Interviewer: What surface does this nanobody cover on its target, a DUF960 family protein from Agrilactobacillus?

The target: MSEPENIVSHAVAYATPHFFIQLLWTYIESLQLENVRPADIQYFSICQKHDLCTIQLDQQTPKVHFKWQIKLINDQLQLPENLVLVNQDQRHILCLPHEVAEYQDFN

The starting binder: EVQLVESGGGLVQPGGSLRLSCVGSGRLTDNYFLGWYRQAPGQEPEFLARILTLDATYYADSVKGRFTISRDLAKSTVYLQMDYLKPEDTAVYYCNAYDRSTKRQAWGQGTQVTVSS

Modelled complex:
């Protein structure tokens, strides 16, 4: 059984530090423990206030909300405020909100 | 498989605080997601808190704002600070380690917390 491939859009890769992308994948991995069926589309909201970074994940069907809090020493780090995870049979695509339609065509 | 041992439970009055500790027999690396659960008699285990890579945390709604999970990887220890305890928090508290490589979970034997006047 092959696992779906984790993919990052070029825009996200350009705008987002690599370690932060890896953290997001790690946090998604942790949701296996929560017995939640991932929706086709999941929404990240990212808010950085001083050294505290709050990452929220929302989906509609089923309706689910998760919130992670981390401390980031570099409070000048440039992070996107919103990301979208598009879940498909063979891939998971982390992209910007305006890119979502690009990945849903022909699926 | 890592062995986990909880400690710090006991009897406390409502509104009081306790700090639970859980020591792992081997090194608790970022290969593990570490967490706390509790179980009251006749109930299914209830998830409370989890700590992940770069000390990211998340909490069940029932304990958010009152409980704090933390870890000291050098000491192979994960902690649960419990504040503003209520009688409803009475349960056996379990430490959990999810091994990301094997997808198996290790559990401690539990420590009793009793919140009573």
């Amino acid at each position: 059984m092959s696992e779906p491939e984790n993919i990052v859009s070029h825009a996200v890769a350009y705008a987002t530090p690599h370690f932060f992308i890896q953290l997001l994948w790690t946090y998604i991995e942790s949701l296996q423990l929560e017995n939640v069926r991932p929706a086709d589309i999941q929404y990240f909201s990212i808010c950085q206030k001083h050294d505290l970074c709050t990452i929220q994940l929302d989906q509609q069907t089923p309706k689910v909300h998760f919130k992670w809090q981390i401390k980031l020493i570099n409070d000048q780090l440039q992070l996107p405020e919103n990301l979208v995870l598009v879940n498909q049979d063979q891939r998971h695509i982390l992209c910007l909100p305006h890119e979502v339609a690009e990945y849903q065509d022909f699926n | 498989e890592v062995q986990l041992v909880e400690s710090g439970g006991g009897l406390v009055q409502p509104g009081g605080s306790l700090r639970l500790s859980c020591v792992g027999s081997g090194r608790l690396t970022d290969n593990y997601f570490l967490g706390w659960y509790r179980q009251a008699p006749g109930q299914e285990p209830e998830f409370l808190a989890r700590i992940l890579t770069l000390d990211a945390t998340y909490y069940a709604d029932s304990v958010k704002g009152r409980f704090t999970i933390s870890r000291d990887l050098a000491k192979s220890t994960v902690y649960l600070q419990m504040d503003y305890l209520k009688p409803e928090d009475t349960a056996v508290y379990y430490c959990n380690a999810y091994d990301r490589s094997t997808k198996r979970q290790a559990w401690g034997q539990g420590t009793q917390v009793t919140v009573s006047s």

Designer: A helical face from Leu23 to Glu34, and the neighboring strand around Phe66 and Trp68. Numbering is sequential along each chain, nanobody included. All structures here are modeled, so every binding effect is a prediction. Each design is compared with the template, the best one so far.

Interviewer: Is the binder replacement pair Arg50Val/Leu52His bad news for binding?

Designer: Yes, predicted binding suffers badly. In the template's CDR2, Arg50 forms a salt bridge with target Glu34, and Leu52 rests against target Tyr27 and Ser30. Valine cannot pair with an acid and histidine is more polar than leucine, but no reliable complex emerges to show which matters.

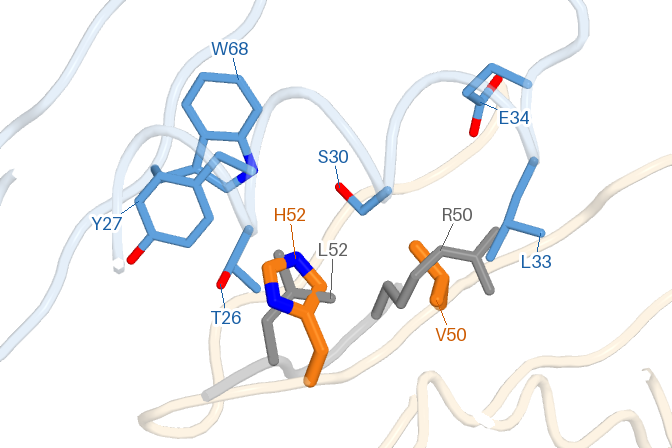
Arg50Val/Leu52His near target Tyr27, Ser30 and Glu34, with old side chains gray, new ones orange and target residues blue. These views use one predicted model apiece and draw its polar contacts as dashes; the text goes by what most predictions agree on, which may be fewer bonds.

Interviewer: Is Arg50Asn/Thr53Pro tolerated without loss of affinity?

Designer: No, predicted affinity falls. Asn50 hydrogen-bonds to target Glu34 but gives up arginine's charge pairing and its contact with target Leu33. Pro53 keeps the backbone hydrogen bond to target Tyr27 but loses target Leu23. Either could be responsible.

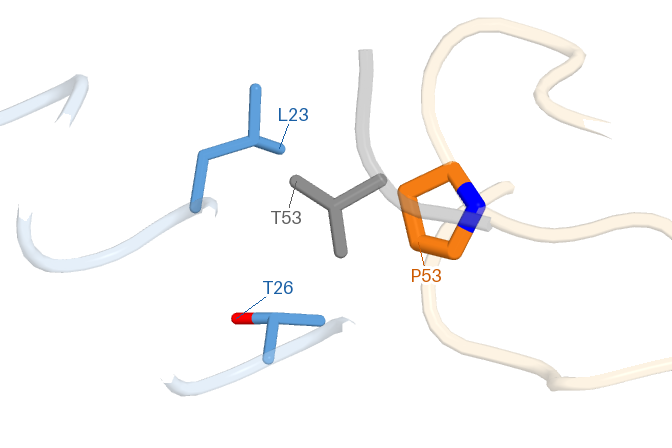
Thr53Pro beside target Leu23 and Thr26.

Interviewer: Should Tyr32His/Leu54Phe go into affinity maturation?

Designer: It's optional; computed binding is about the same, so the template stays. Binder position 32, in CDR1, makes no lasting contact either way. Phe54 keeps target Leu23 and adds Ile70 and Leu72, without apparent benefit.

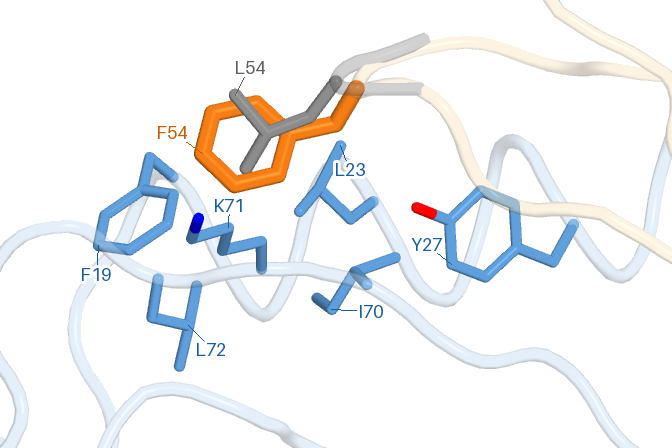
Leu54Phe among target Leu23, Ile70 and Leu72.

Interviewer: Before I order Tyr58Arg/Arg100Leu, does it hurt binding?

Designer: No, it's predicted to help, and this becomes the template. Arg58 turns tyrosine's hydrogen bond with target Glu34 into a salt bridge, keeping target Phe66 but releasing Trp68, which binder Leu52 now touches. In CDR3, Leu100 trades a salt bridge with target Glu29 for packing against Thr26, while binder Tyr98 gains a hydrogen bond to Glu29. A second positive charge at Glu34 may help, though neither replacement appears alone.

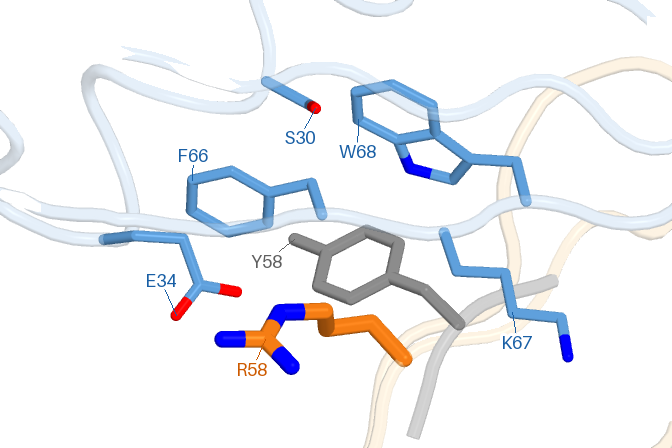
Tyr58Arg beside target Glu34, Phe66 and Trp68.

Interviewer: What's the likely effect of Arg50Gln/Asp55Asn?

Designer: Likely a large loss in binding, with no dependable placement of the binder. Asp55 only grazes target Gln69, so I suspect Arg50: neutral glutamine cannot reproduce its salt bridge with target Glu34.

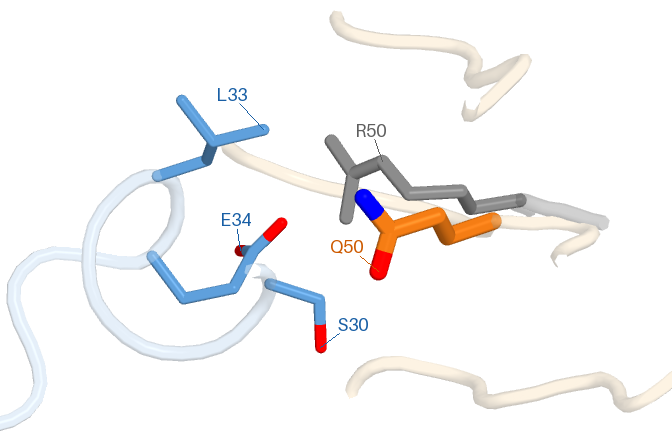
Arg50Gln near target Ser30, Leu33 and Glu34.

Interviewer: Does Phe33Leu/Leu54Ile spell trouble for binding?

Designer: Yes, modeled binding weakens. The smaller residue at binder position 33 keeps target Ser30 but loses Thr26, and Ile54 swaps target Ile70 for Phe19. Binder Leu52 and Thr53 also lose some contact with the helix, suggesting a looser fit.

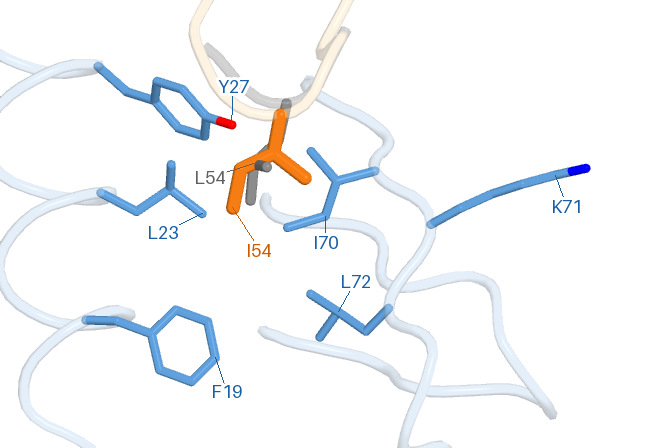
Leu54Ile near target Phe19, Leu23 and Ile70.

Interviewer: Does affinity survive Thr57Leu/Lys103Tyr?

Designer: Yes, predicted affinity even improves, and both replacements join the template. Thr57 just brushed target Lys67, and Leu57 has no regular partner. Tyr103 lies against target Glu29 as lysine did, minus the salt bridge. Binder Thr53 gains a hydrogen bond to target Thr26, which may contribute, but the contacts don't fully explain the gain.

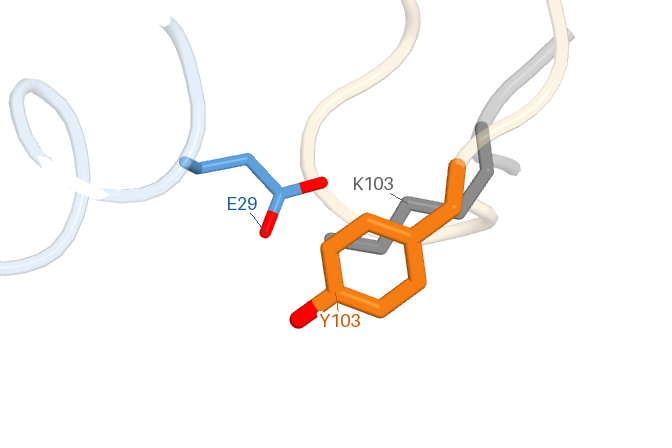
Lys103Tyr beside target Glu29.

Interviewer: Does Leu52Met/Asp55Ala belong in a maturation round?

Designer: No; it seems to undermine predicted binding severely. Leu52 bridges target Tyr27, Ser30 and Trp68, whereas Met52 keeps only Trp68. Ala55 loses just a glancing contact with target Gln69, so leucine's branched shape is probably what's missed.

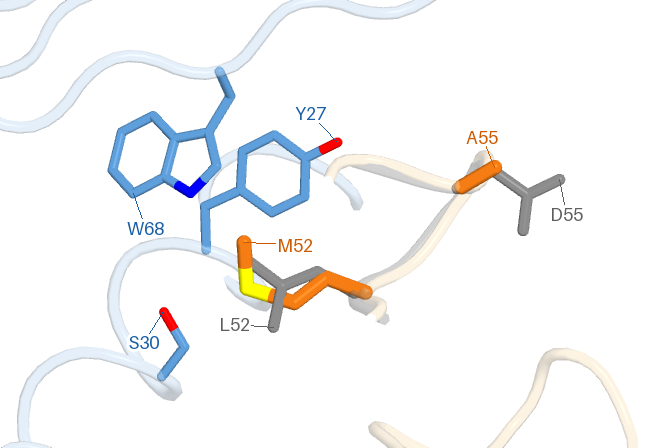
Leu52Met/Asp55Ala near target Tyr27, Ser30 and Trp68.

Interviewer: If I order Leu54Ser/Asp55Asn, will binding be hurt?

Designer: Yes, heavily, by the prediction. The binder docks differently: Ser54 hydrogen-bonds to target Glu34, far from leucine's partners Leu23 and Ile70, and Asn55 makes no lasting contact. A small polar residue plausibly cannot hold that hydrophobic patch.

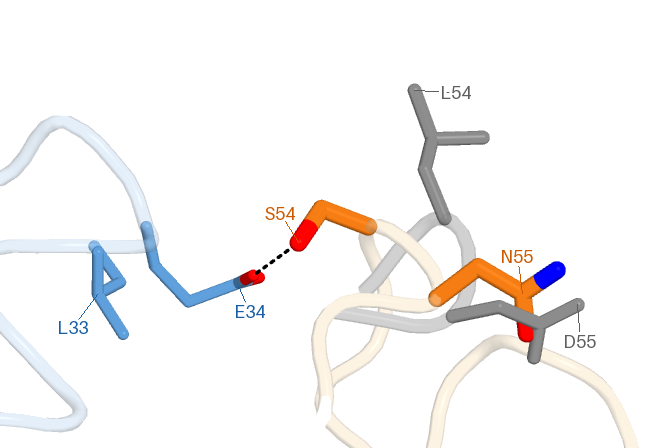
Leu54Ser/Asp55Asn near target Leu33 and Glu34, with the old binder laid onto the new pose.

Interviewer: What should I expect from Leu54Tyr/Leu100Ile?

Designer: Likely a large loss in binding. Tyr54 adds target Phe19 and Leu72 to Leu23 and Ile70, though binder Thr53 loses Leu23. Position 100 now only skims target Thr26 and Glu29 with either residue. Phenylalanine at 54 was tolerated in an earlier pair, so the hydroxyl may suit this oily patch poorly, but the contacts leave the cause unclear.

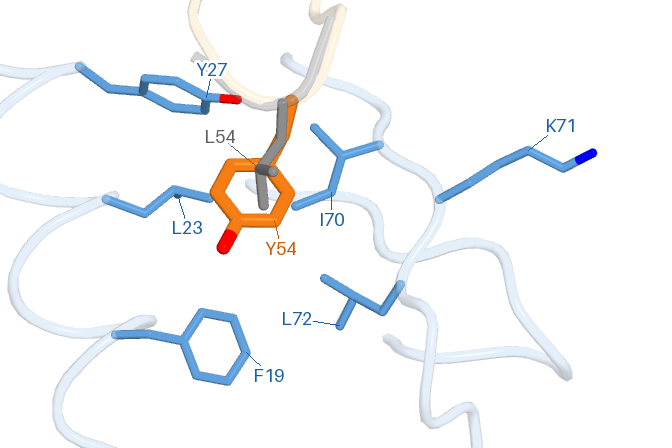
Leu54Tyr among target Phe19, Leu23, Ile70 and Leu72.

Interviewer: Is Thr53Ile/Arg58Leu bad news?

Designer: Yes, computed binding suffers greatly. Ile53 still touches target Thr26 but has no hydroxyl to bond with it. Leu58 packs against target Leu31 and Phe66, abandoning the Glu34 salt bridge, and binder Tyr98 loses its bond to target Gln32. The new packing apparently cannot repay those polar losses.

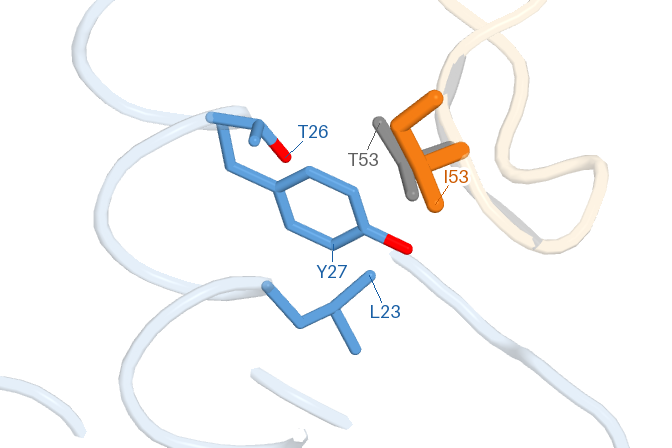
Thr53Ile beside target Leu23, Thr26 and Tyr27.

Interviewer: Is Leu52Ile/Ala56Tyr tolerated?

Designer: No, predicted affinity drops steeply, and the binder's position becomes uncertain. Leu52 and Ala56 both nestle against target Tyr27 and Trp68. Isoleucine branches closer to the backbone and tyrosine is far bulkier than alanine, so either might spoil the fit.

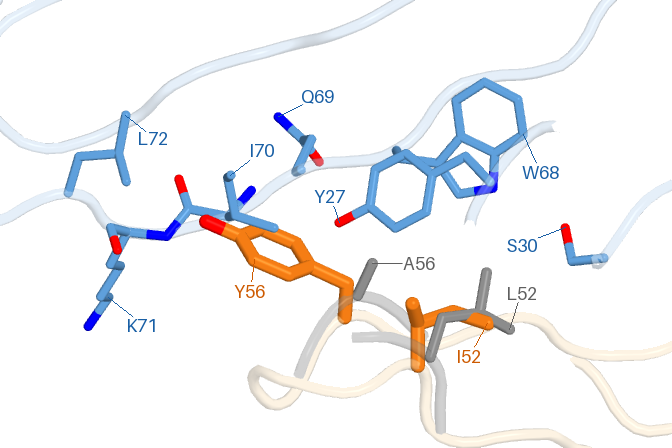
Leu52Ile/Ala56Tyr laid onto the template's pose, near target Tyr27 and Trp68.

Interviewer: Should Leu52Gln/Leu54Pro go forward to maturation?

Designer: No; modeled binding looks far weaker, without a trustworthy pose. This removes both leucines covering target Leu23, Tyr27, Trp68 and Ile70. Glutamine brings polarity to a hydrophobic surface, and proline may distort the loop.

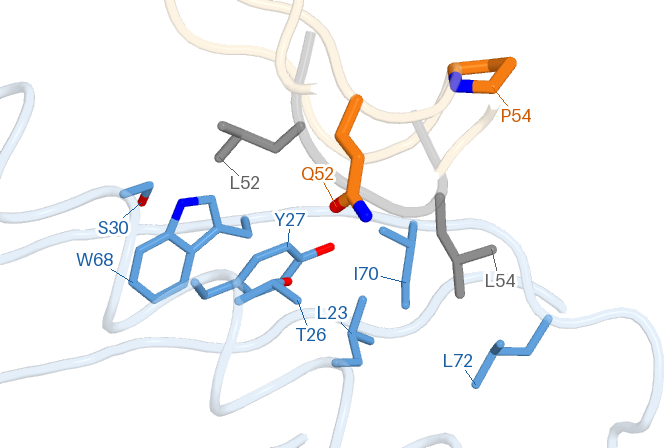
Leu52Gln/Leu54Pro laid onto the template's pose, near target Leu23, Tyr27, Trp68 and Ile70.

Interviewer: Before Arg58Leu/Tyr103Phe goes on the order sheet, does it hurt?

Designer: Yes, predicted binding suffers severely, and no convincing complex forms. Phe103 lacks only a hydroxyl, and tyrosine simply packed against target Glu29. Leu58 again cannot pair with target Glu34, making it the likelier cause.

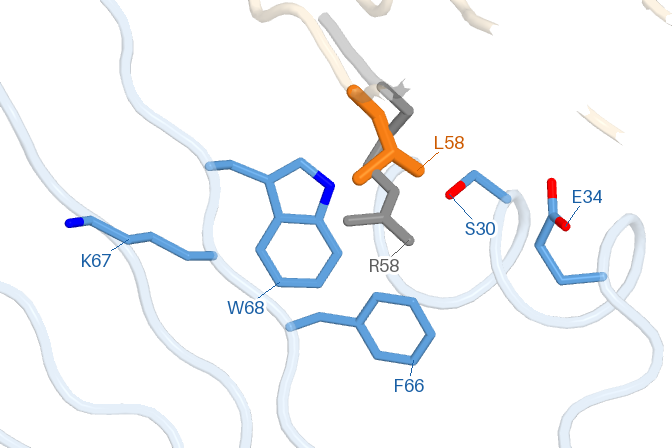
Arg58Leu near target Glu34 and Phe66.

Interviewer: What's the likely effect of Tyr98Phe/Tyr103Gln?

Designer: Likely a major loss in binding, with the docking unresolved. Tyr98 hydrogen-bonds to target Glu29 and Gln32 while resting on Leu33, and phenylalanine lacks the hydroxyl for such bonds. Gln103 also removes a ring from beside Glu29, so the blame can't be divided.

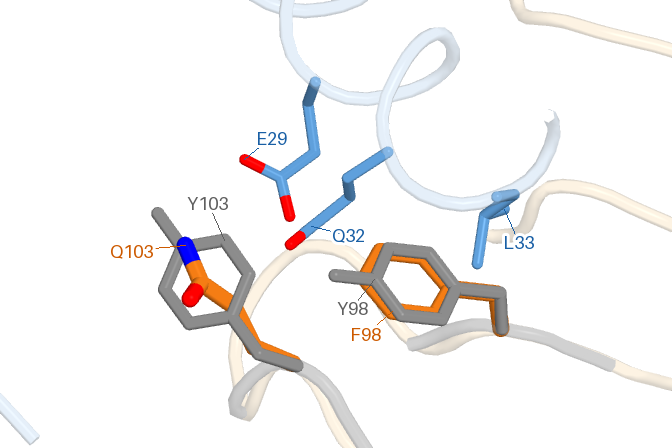
Tyr98Phe/Tyr103Gln laid onto the template's pose, near target Glu29, Gln32 and Leu33.

Interviewer: Is Phe33Tyr/Arg58Gly a problem for binding?

Designer: Yes, a serious one in the prediction, which finds no reliable arrangement. Gly58 has no side chain to reach target Glu34 or Phe66. Tyr33 adds a hydroxyl where phenylalanine fits against target Thr26, Ser30 and Leu33, possibly another cost.

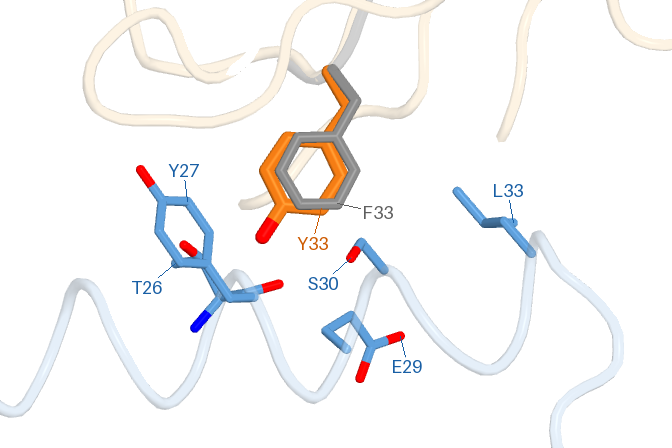
Phe33Tyr laid onto the template's pose, near target Thr26, Ser30 and Leu33.

Interviewer: Is Phe33Leu/Tyr103Asp tolerated without losing affinity?

Designer: No, much of the predicted affinity goes, along with any clear pose. Leucine at binder position 33 covered less of the helix earlier, and Asp103 would put a negative charge beside target Glu29, probably repelling it.

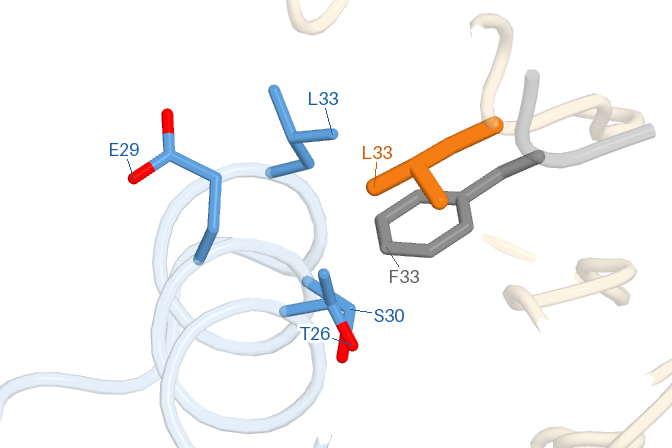
Phe33Leu near target Thr26, Ser30 and Leu33.

Interviewer: Should Leu52Val/Leu54Tyr enter the maturation round?

Designer: No; computed binding falls sharply, and the placement is unreliable. Valine may be too short to span target Tyr27, Ser30 and Trp68 as leucine does. Tyr54, replacing the leucine on target Leu23 and Ile70, also featured in an earlier large loss.

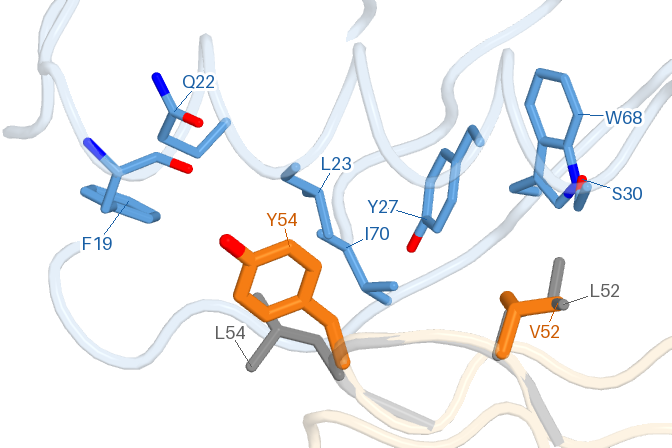
Leu52Val/Leu54Tyr laid onto the template's pose, near target Leu23, Tyr27, Trp68 and Ile70.

Interviewer: Which design comes out best?

Designer: The one carrying Thr57Leu/Tyr58Arg/Arg100Leu/Lys103Tyr. It is predicted to bind far better than the start, with a confidently modeled interface.

Its sequence: EVQLVESGGGLVQPGGSLRLSCVGSGRLTDNYFLGWYRQAPGQEPEFLARILTLDALRYADSVKGRFTISRDLAKSTVYLQMDYLKPEDTAVYYCNAYDLSTYRQAWGQGTQVTVSS

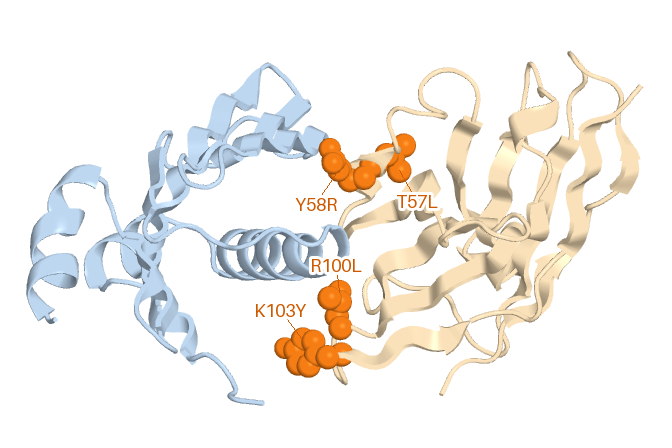
The final complex, target pale blue and binder pale orange, with side chains that differ from the start as orange spheres.

Interviewer: So what does this target want from a binder?

Designer: The predictions favor arginines at binder positions 50 and 58, both pairing with target Glu34. They favor a close hydrophobic fit from binder Phe33 on the helix, Leu52 and a small Ala56 against target Tyr27 and Trp68, and Leu54, or perhaps phenylalanine, against target Leu23 and Ile70. Binder Thr53 and Tyr98 supply hydrogen bonds to target Thr26, Glu29 and Gln32, with binder Tyr103 packing alongside Glu29.

They argue against neutralizing either arginine, reshaping Leu52 or Phe33, putting polar residues at 54, removing the hydroxyls at 53 and 98, or placing an acid near target Glu29. Extra contacts alone don't guarantee a predicted gain. Since replacements come in pairs, each single-position preference remains an inference.